The starting design is a nanobody that lies against a zinc-dependent protease from unclassified Spartobacteria, making much of its contact through CDR2.

Target sequence: MKFDGDINAPFSHLLRLAEDELLDTLTALPAEICETLRSVPVILEEFPSPEALDDGIADDQLGVFEGGTTADSGIPQPPRIVLWLGNLWDMCEADEAAYREEVRVTLLHEFGHFLGWDEADLFDRGLE

Starting nanobody: QVQLVESGGGSVQPGGSLRLSCVVSGYTFNLYAVGWFRQVPGKGLEWVSGINVILNIIYYADSVKGRFTISQDNAKNTVYLQMNSLKPEDTAMYYCAASKGIILSASGVDYWGKGTQVTVSS

In silico complex, binder last:
């Protein structure tokens, strides 16, 4: 039971698809950008935790960037990205190709925040 | 040829913190993931956390989310597990594990460390 971990079978499928997409997305970037973004941990979760909801994360939120950006190098909080794969799946109506595309777009959106891009910058790059 | 050496275990009171380290050495060309498992005496292995060391992708078991943080320092070939807000049920032997693929269960592990004991008690 706990021997094989806590991950249920539907969520482990979402994890494998997301990891495949993250690999494809990051390795398609220029090497300098890929190296920079690999320094930011990407945490994959199914749904926001009760603690995240208490901190103001919406229950249907797709992702978040937390911490200092490259433009805010003086901020002491380390950067991280969280993606909520269950929410991403639910918005895609069980279409695996749409899910992978939304994982890619959401990841790059959050990486844009790490790079110091505002919402207009993200919109101009098609990352909304 | 891959060798995993854990350190940082010990005894703490409930609410305390410990940081475990796993130094990875040997031929690591094909390593994809490093993770942590734990075993309470008389129970089976429990997966705790994993990290894709190439892409910096991180996963946690529900029982440790928000309290434990896995991280890596590629310059030192080291993976860390920062354990905060420790509870008596976190008492276990903690094993570093490594694999050529994703680690979601013990069956996915290719290499094991020897373990480091963590004891949380008053």
């Amino acid at each position: 039971m706990k021997f094989d971990g806590d991950i249920n079978a539907p969520f482990s499928h979402l994890l494998r698809l997301a990891e495949d997409e993250l690999l494809d997305t990051l390795t398609a970037l220029p090497a300098e950008i890929c190296e920079t973004l690999r320094s930011v941990p990407v945490i994959l979760e199914e749904f926001p935790s009760p603690e995240a909801l208490d901190d103001g994360i919406a229950d249907d939120q797709l992702g978040v960037f937390e911490g200092g950006t490259t433009a805010d190098s003086g901020i002491p909080q380390p950067p991280r990205i969280v993606l909520w794969l269950g929410n991403l799946w639910d918005m895609c109506e069980a279409d695996e190709a749409a899910y992978r595309e939304e994982v890619r777009v959401t990841l790059l959106h959050e990486f844009g925040h790490f790079l110091g891009w505002d919402e207009a910058d993200l919109f101009d790059r098609g990352l909304e | 040829q891959v060798q995993l050496v854990e350190s940082g275990g010990g005894s703490v009171q409930p609410g305390g913190s410990l940081r475990l380290s796993c130094v990875v050495s040997g031929y690591t060309f094909n390593l994809y993931a490093v993770g942590w498992f734990r075993q309470v005496p008389g129970k089976g292995l429990e997966w705790v956390s994993g990290i894709n060391v190439i892409l910096n992708i991180i996963y946690y078991a529900d029982s440790v989310k928000g309290r434990f943080t896995i991280s890596q320092d590629n310059a030192k070939n080291t993976v860390y597990l920062q354990m905060n807000s420790l509870k008596p049920e976190d008492t276990a032997m903690y094993y570093c594990a490594a694999s050529k693929g994703i680690i979601l269960s013990a069956s996915g592990v290719d290499y094991w460390g020897k373990g480091t004991q963590v004891t949380v008690s008053s």

Residues are numbered sequentially along each chain, not by an antibody scheme. CDR2 pairs backbone to backbone with the target's strand at Val42 and Leu44 and rests on a helix bearing Glu19, Leu22 and Leu23. CDR3 and the framework cover the target's N-terminal loop. Every structure and binding outcome here is computed, not measured. Each design makes replacements in the parent, the best nanobody so far.

Q: Ser105 in CDR3 has no steady target contact. What does Ser105Asp do?

A: Predicted binding is essentially unchanged, and the parent stays. The aspartate only grazes target Asp6, probably too lightly to matter.

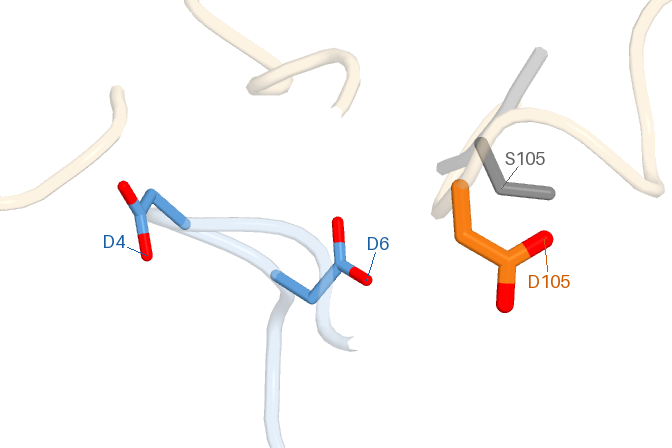
Ser105Asp near target Asp4 and Asp6, with the old side chain gray, the new one orange and target residues blue. Each close-up shows one of several predicted models, with close polar atoms joined by dashes; some don't hold up in repeat predictions, and the text doesn't count them.

Q: Asn56 in CDR2 hydrogen-bonds to the backbone of target Arg38, packs against Pro41 and pairs with Val42. How does Asn56Ser fare?

A: Predicted binding is greatly reduced, and no reliable pose emerges. Serine may be too short to supply the amide's hydrogen bond beside the paired strands.

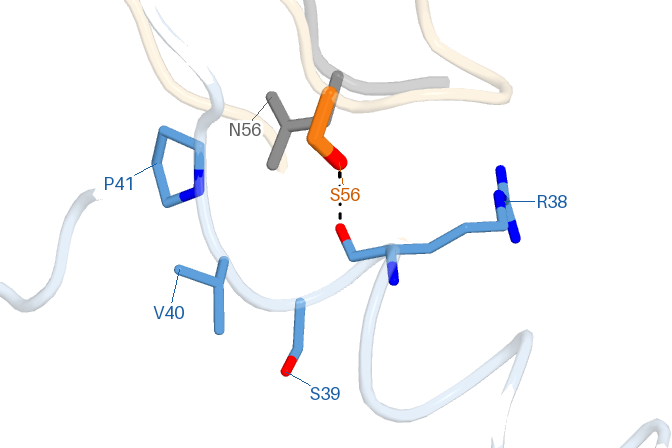
Asn56Ser with target Arg38, Ser39, Val40 and Pro41.

Q: In CDR2, Leu55 touches target Leu23, Ile57 touches Glu19, Leu22 and Leu44, and Ile58 lies on Ile43 while pairing with the strand. What follows from Leu55Asn, Ile57Ala and Ile58Ala?

A: This is a far poorer predicted binder, with no trustworthy placement. Lost hydrophobic packing is the likely cause, though no single replacement can be blamed.

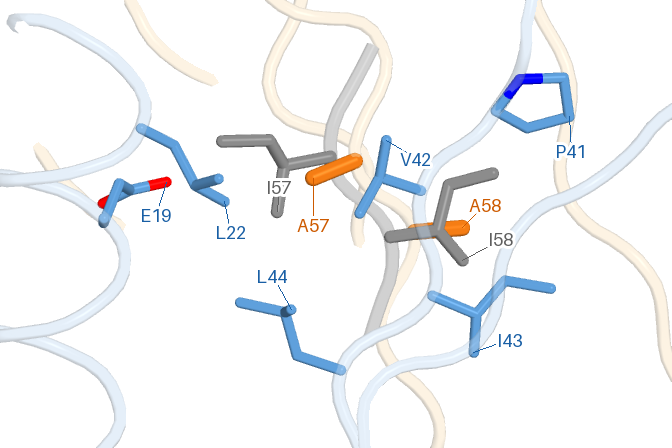
Ile57Ala and Ile58Ala laid onto the parent's pose, near target Glu19, Leu22, Ile43 and Leu44.

Q: What about Leu55Asp alone, at the contact with target Leu23?

A: It is expected to hurt badly, and the pose becomes uncertain. A carboxylate probably pays heavily for giving up water beside a nonpolar patch.

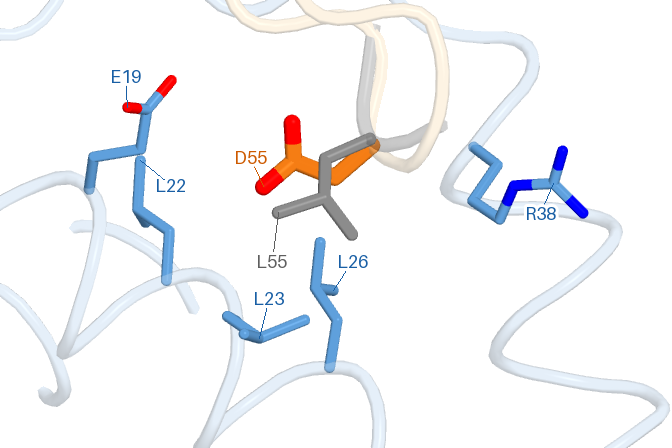
Leu55Asp laid onto the parent's pose, near target Leu22, Leu23 and Leu26.

Q: Ala106 in CDR3 rests on target Phe3. What happens with Ala106Tyr?

A: Predicted binding stays about level, so the parent is retained. The tyrosine finds no steady contact, while binder Tyr59 gains packing on target Glu19. The loss and gain may offset each other.

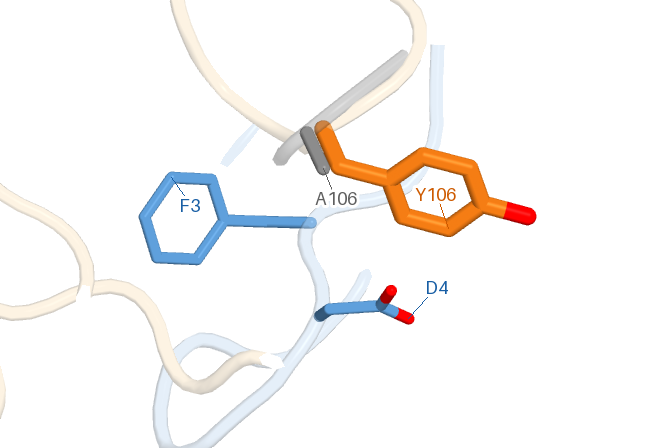
Ala106Tyr beside target Phe3 and Asp4.

Q: Leu55, Asn56 and Ile57 span the target from Leu23 to the strand at Val42 and Leu44. How do Leu55Phe, Asn56Met and Ile57Tyr fare together?

A: They are predicted to diminish binding sharply, leaving no dependable pose. Crowding or loss of the asparagine's hydrogen bond could be responsible, but the effects cannot be separated.

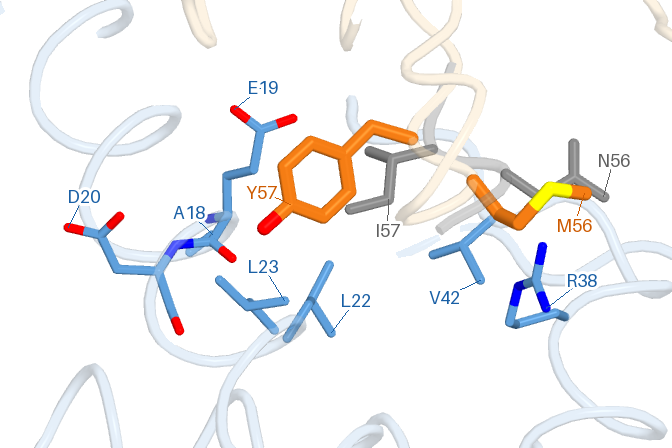
Asn56Met and Ile57Tyr laid onto the parent's pose, near target Glu19, Leu22, Arg38 and Val42.

Q: Asn52 in CDR2 hydrogen-bonds to target Glu19. What does Asn52Arg do?

A: Predicted binding is much reduced. The arginine forms a salt bridge with Glu19, while binder Lys65 loses contact with target Glu45. These contacts hardly explain so large a drop; the long side chain may fit poorly.

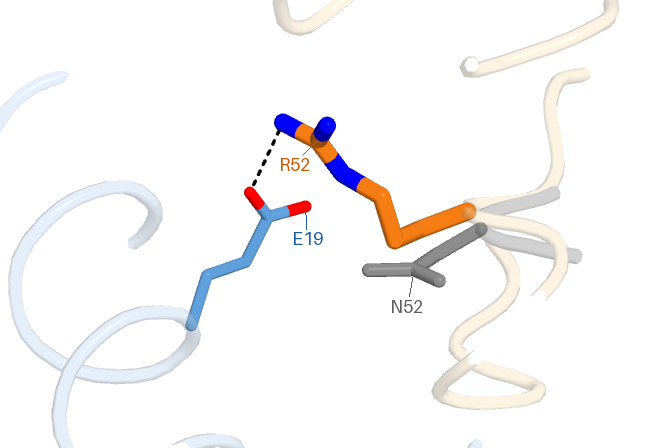
Asn52Arg with target Glu19.

Q: Leu55 packs against target Leu23. How does Leu55Phe fare by itself?

A: It is a better predicted binder and becomes the parent. The ring keeps Leu23 and reaches Leu26 and Thr27, while binder Asn56 adds contact with target Val40. Phenylalanine likely covers more of the nonpolar patch, suggesting that the earlier combination suffered from its other replacements.

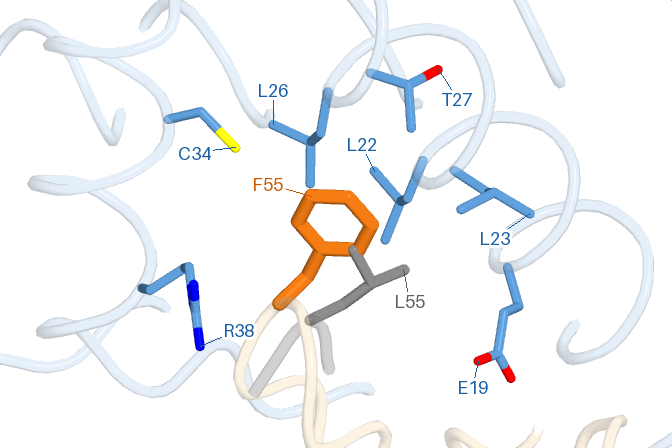
Leu55Phe among target Leu23, Leu26, Thr27, Cys34 and Arg38.

Q: Ile102 in CDR3 lies against target Leu15, Arg16 and Glu19. What comes of Ile102Arg?

A: Predicted binding is about the same, and the replacement is set aside. Arginine makes salt bridges with Glu19 and Asp20, and binder Tyr32 gains contacts with target Glu19 and Leu23. However, binder residues 102 and 104 both leave target Leu15, perhaps cancelling the benefit.

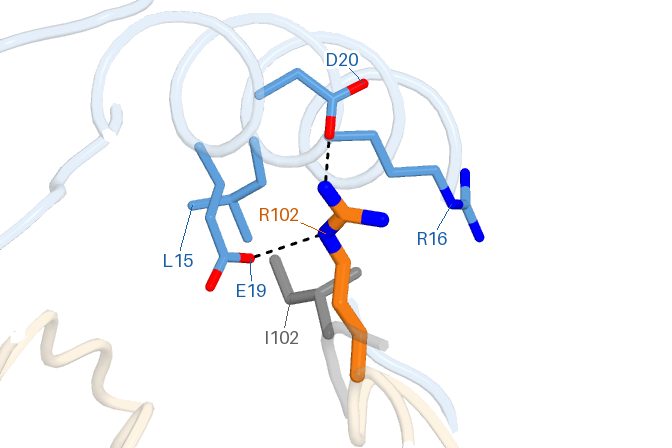
Ile102Arg near target Leu15, Arg16, Glu19 and Asp20.

Q: Ala33 in CDR1 and Gly101 in CDR3 have no steady contacts, and Ile54 in CDR2 makes a backbone hydrogen bond to target Arg38. What do Ala33Asp, Ile54Glu and Gly101Asp bring?

A: Predicted binding is improved, and all three enter the parent. Glu54 forms a salt bridge with target Arg38, and Asp101 with Arg16. Together these plausibly outweigh the costs: both aspartates sit near target Glu19, Asp101 also nears Asp20, and binder Asn52 and Tyr59 lose their hydrogen bonds to Glu19. Individual credit is unknown.

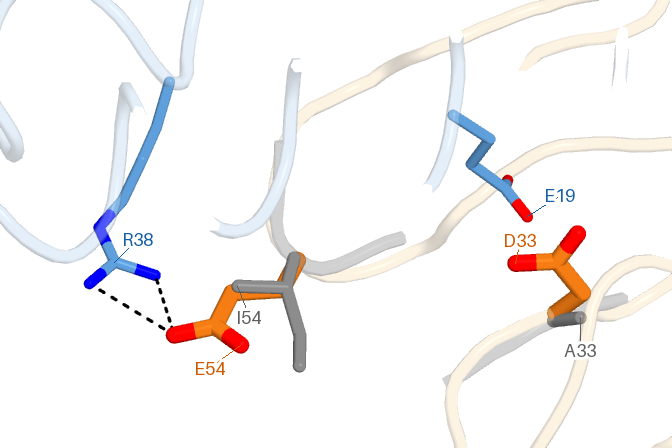
Ile54Glu and Ala33Asp with target Arg38 and Glu19.

Q: Glu54 pairs with target Arg38, Ile58 follows the strand at Ile43, and Tyr59 brushes Leu15, Glu19 and Leu44. What is the effect of Glu54Asp, Ile58Phe and Tyr59Trp?

A: The set is expected to hurt considerably. Phe58 keeps the strand pairing and adds target Pro41, and Trp59 packs where tyrosine only brushed, but the shorter Asp54 makes no salt bridge. That loss, or strain from the larger rings, may be responsible.

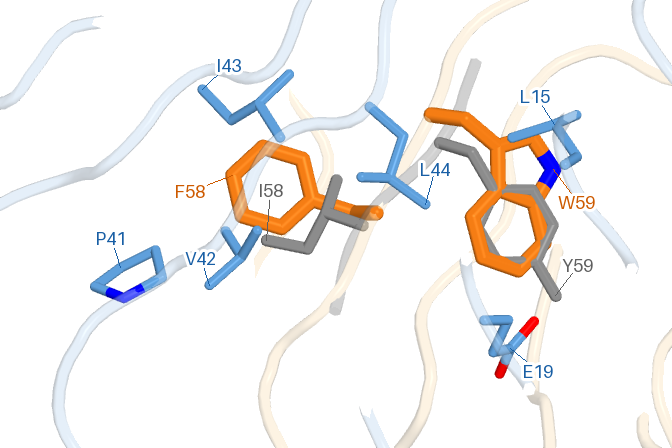
Ile58Phe and Tyr59Trp near target Leu15, Glu19, Pro41, Ile43 and Leu44.

Q: Asn52 grazes target Glu19 and Leu23, Phe55 covers Leu23, Leu26, Cys34 and Arg38, and Ile57 touches Leu22 and Leu44. How do Asn52Lys, Phe55Ile and Ile57Phe fare?

A: The result is a much poorer predicted binder. The pose shifts, Lys52 meets Glu19 without a salt bridge, and Ile55 retains only the leucines. Phe57 adds target Glu19 and Val42, but its bulk may help displace the loop.

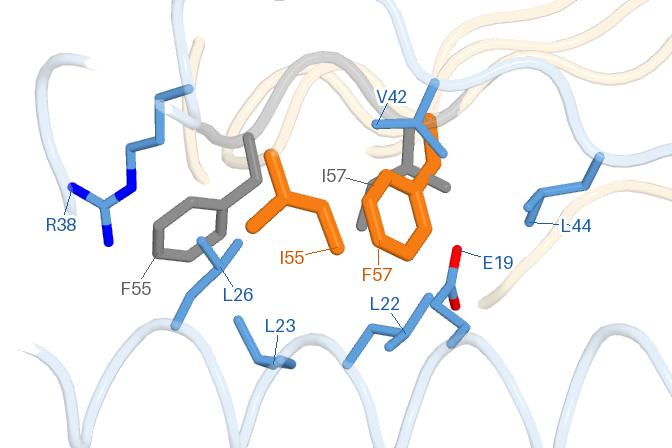
Phe55Ile and Ile57Phe near target Leu22, Leu23, Leu26, Val42 and Leu44.

Q: Phe55 covers the patch around target Leu23, Ile58 lies on Ile43, and Asp101 pairs with Arg16. What happens with Phe55Leu, Ile58Val and Asp101Glu?

A: Predicted binding falls steeply. In an altered pose, Val58 preserves the strand contacts, but Leu55 touches only Leu23, Glu101 has no steady partner, and CDR3 loses packing on target Leu15 and Arg16. Losses in both loops probably contribute.

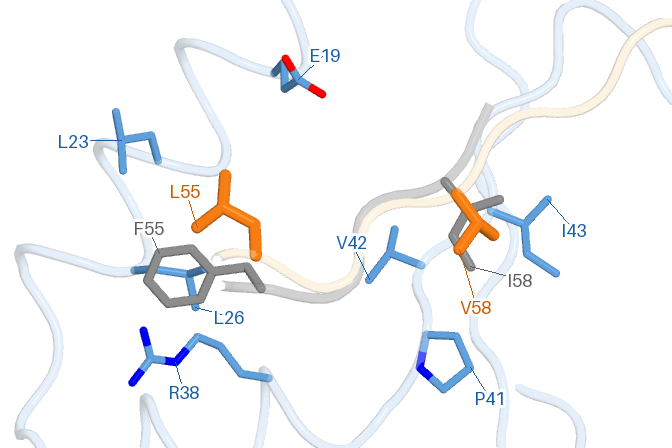
Phe55Leu and Ile58Val near target Leu23, Leu26, Val42 and Ile43.

Q: Phe55 touches target Leu23, Leu26, Cys34 and Arg38. What does Phe55Val do alone?

A: It is predicted to diminish binding, so phenylalanine stays. Valine holds the leucines but misses Cys34 and Arg38, although binder Asn52 regains its hydrogen bond to target Glu19. Reach seems to matter here as well as hydrophobicity.

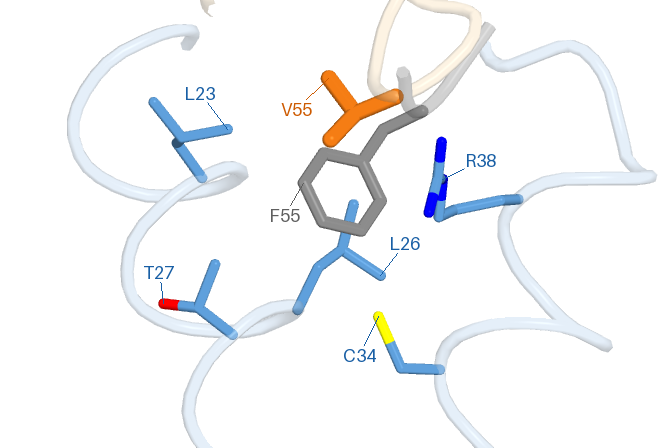
Phe55Val among target Leu23, Leu26, Cys34 and Arg38.

Q: Gly108 in CDR3 has no steady target contact. How does Gly108Thr fare?

A: It is predicted to boost binding and is carried forward. Threonine only skims target Arg16. Elsewhere, binder Tyr32, Phe37 and Gly44 gain contacts with target Leu23, Phe3 and Asp4, respectively, while some packing on Pro41, Leu15 and Ser12 is lost. The benefit may be indirect, with a less flexible CDR3 seating the nanobody differently.

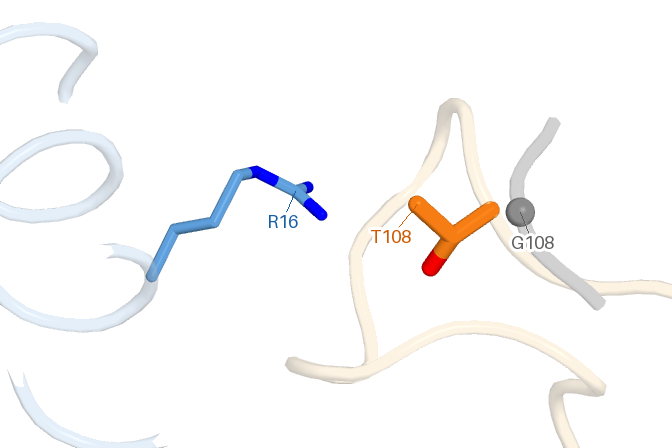
Gly108Thr near target Arg16.

Q: Phe55 fills the patch from target Leu23 to Arg38, Asp101 pairs with Arg16, and Ser105 grazes Asp6 and Ile7. What follows from Phe55Thr, Asp101Trp and Ser105His?

A: Predicted binding is severely reduced, with no credible pose, and the parent stands. Removing both the aromatic ring at 55 and a salt bridge is a plausible cause.

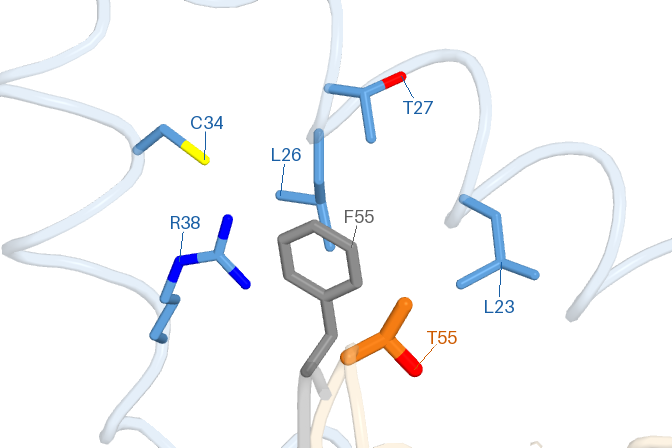
Phe55Thr laid onto the parent's pose, near target Leu23, Leu26, Thr27, Cys34 and Arg38.

The best design carries Ala33Asp, Ile54Glu, Leu55Phe, Gly101Asp and Gly108Thr. It is a far better predicted binder than the start, with a confidently modelled interface.

Final nanobody: QVQLVESGGGSVQPGGSLRLSCVVSGYTFNLYDVGWFRQVPGKGLEWVSGINVEFNIIYYADSVKGRFTISQDNAKNTVYLQMNSLKPEDTAMYYCAASKDIILSASTVDYWGKGTQVTVSS

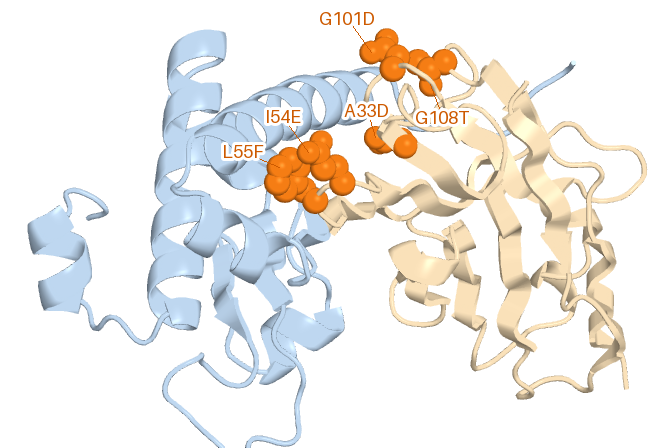
The final complex, with the target pale blue, the binder pale orange and side chains that differ from the start as orange spheres.

For this target, the predictions favor a CDR2 that pairs with the strand at Val42 and Leu44, using asparagine at binder position 56 for backbone hydrogen bonds and isoleucines at 57 and 58 for packing. Position 55 does best with a large nonpolar ring, phenylalanine, over target Leu23, Leu26 and Cys34. Glu54 and Asp101 suit target Arg38 and Arg16, although their benefit appears only in combination with Asp33. Threonine is preferred to glycine at binder position 108, and the framework's Phe37, Leu45, Trp47 and Trp112 cover the target's N-terminal loop.

The predictions argue against a small or acidic residue at binder position 55, serine at 56, arginine at 52, and enlarging several CDR2 residues at once. An added salt bridge is no guarantee: neither arginine placed against target Glu19 improves predicted binding.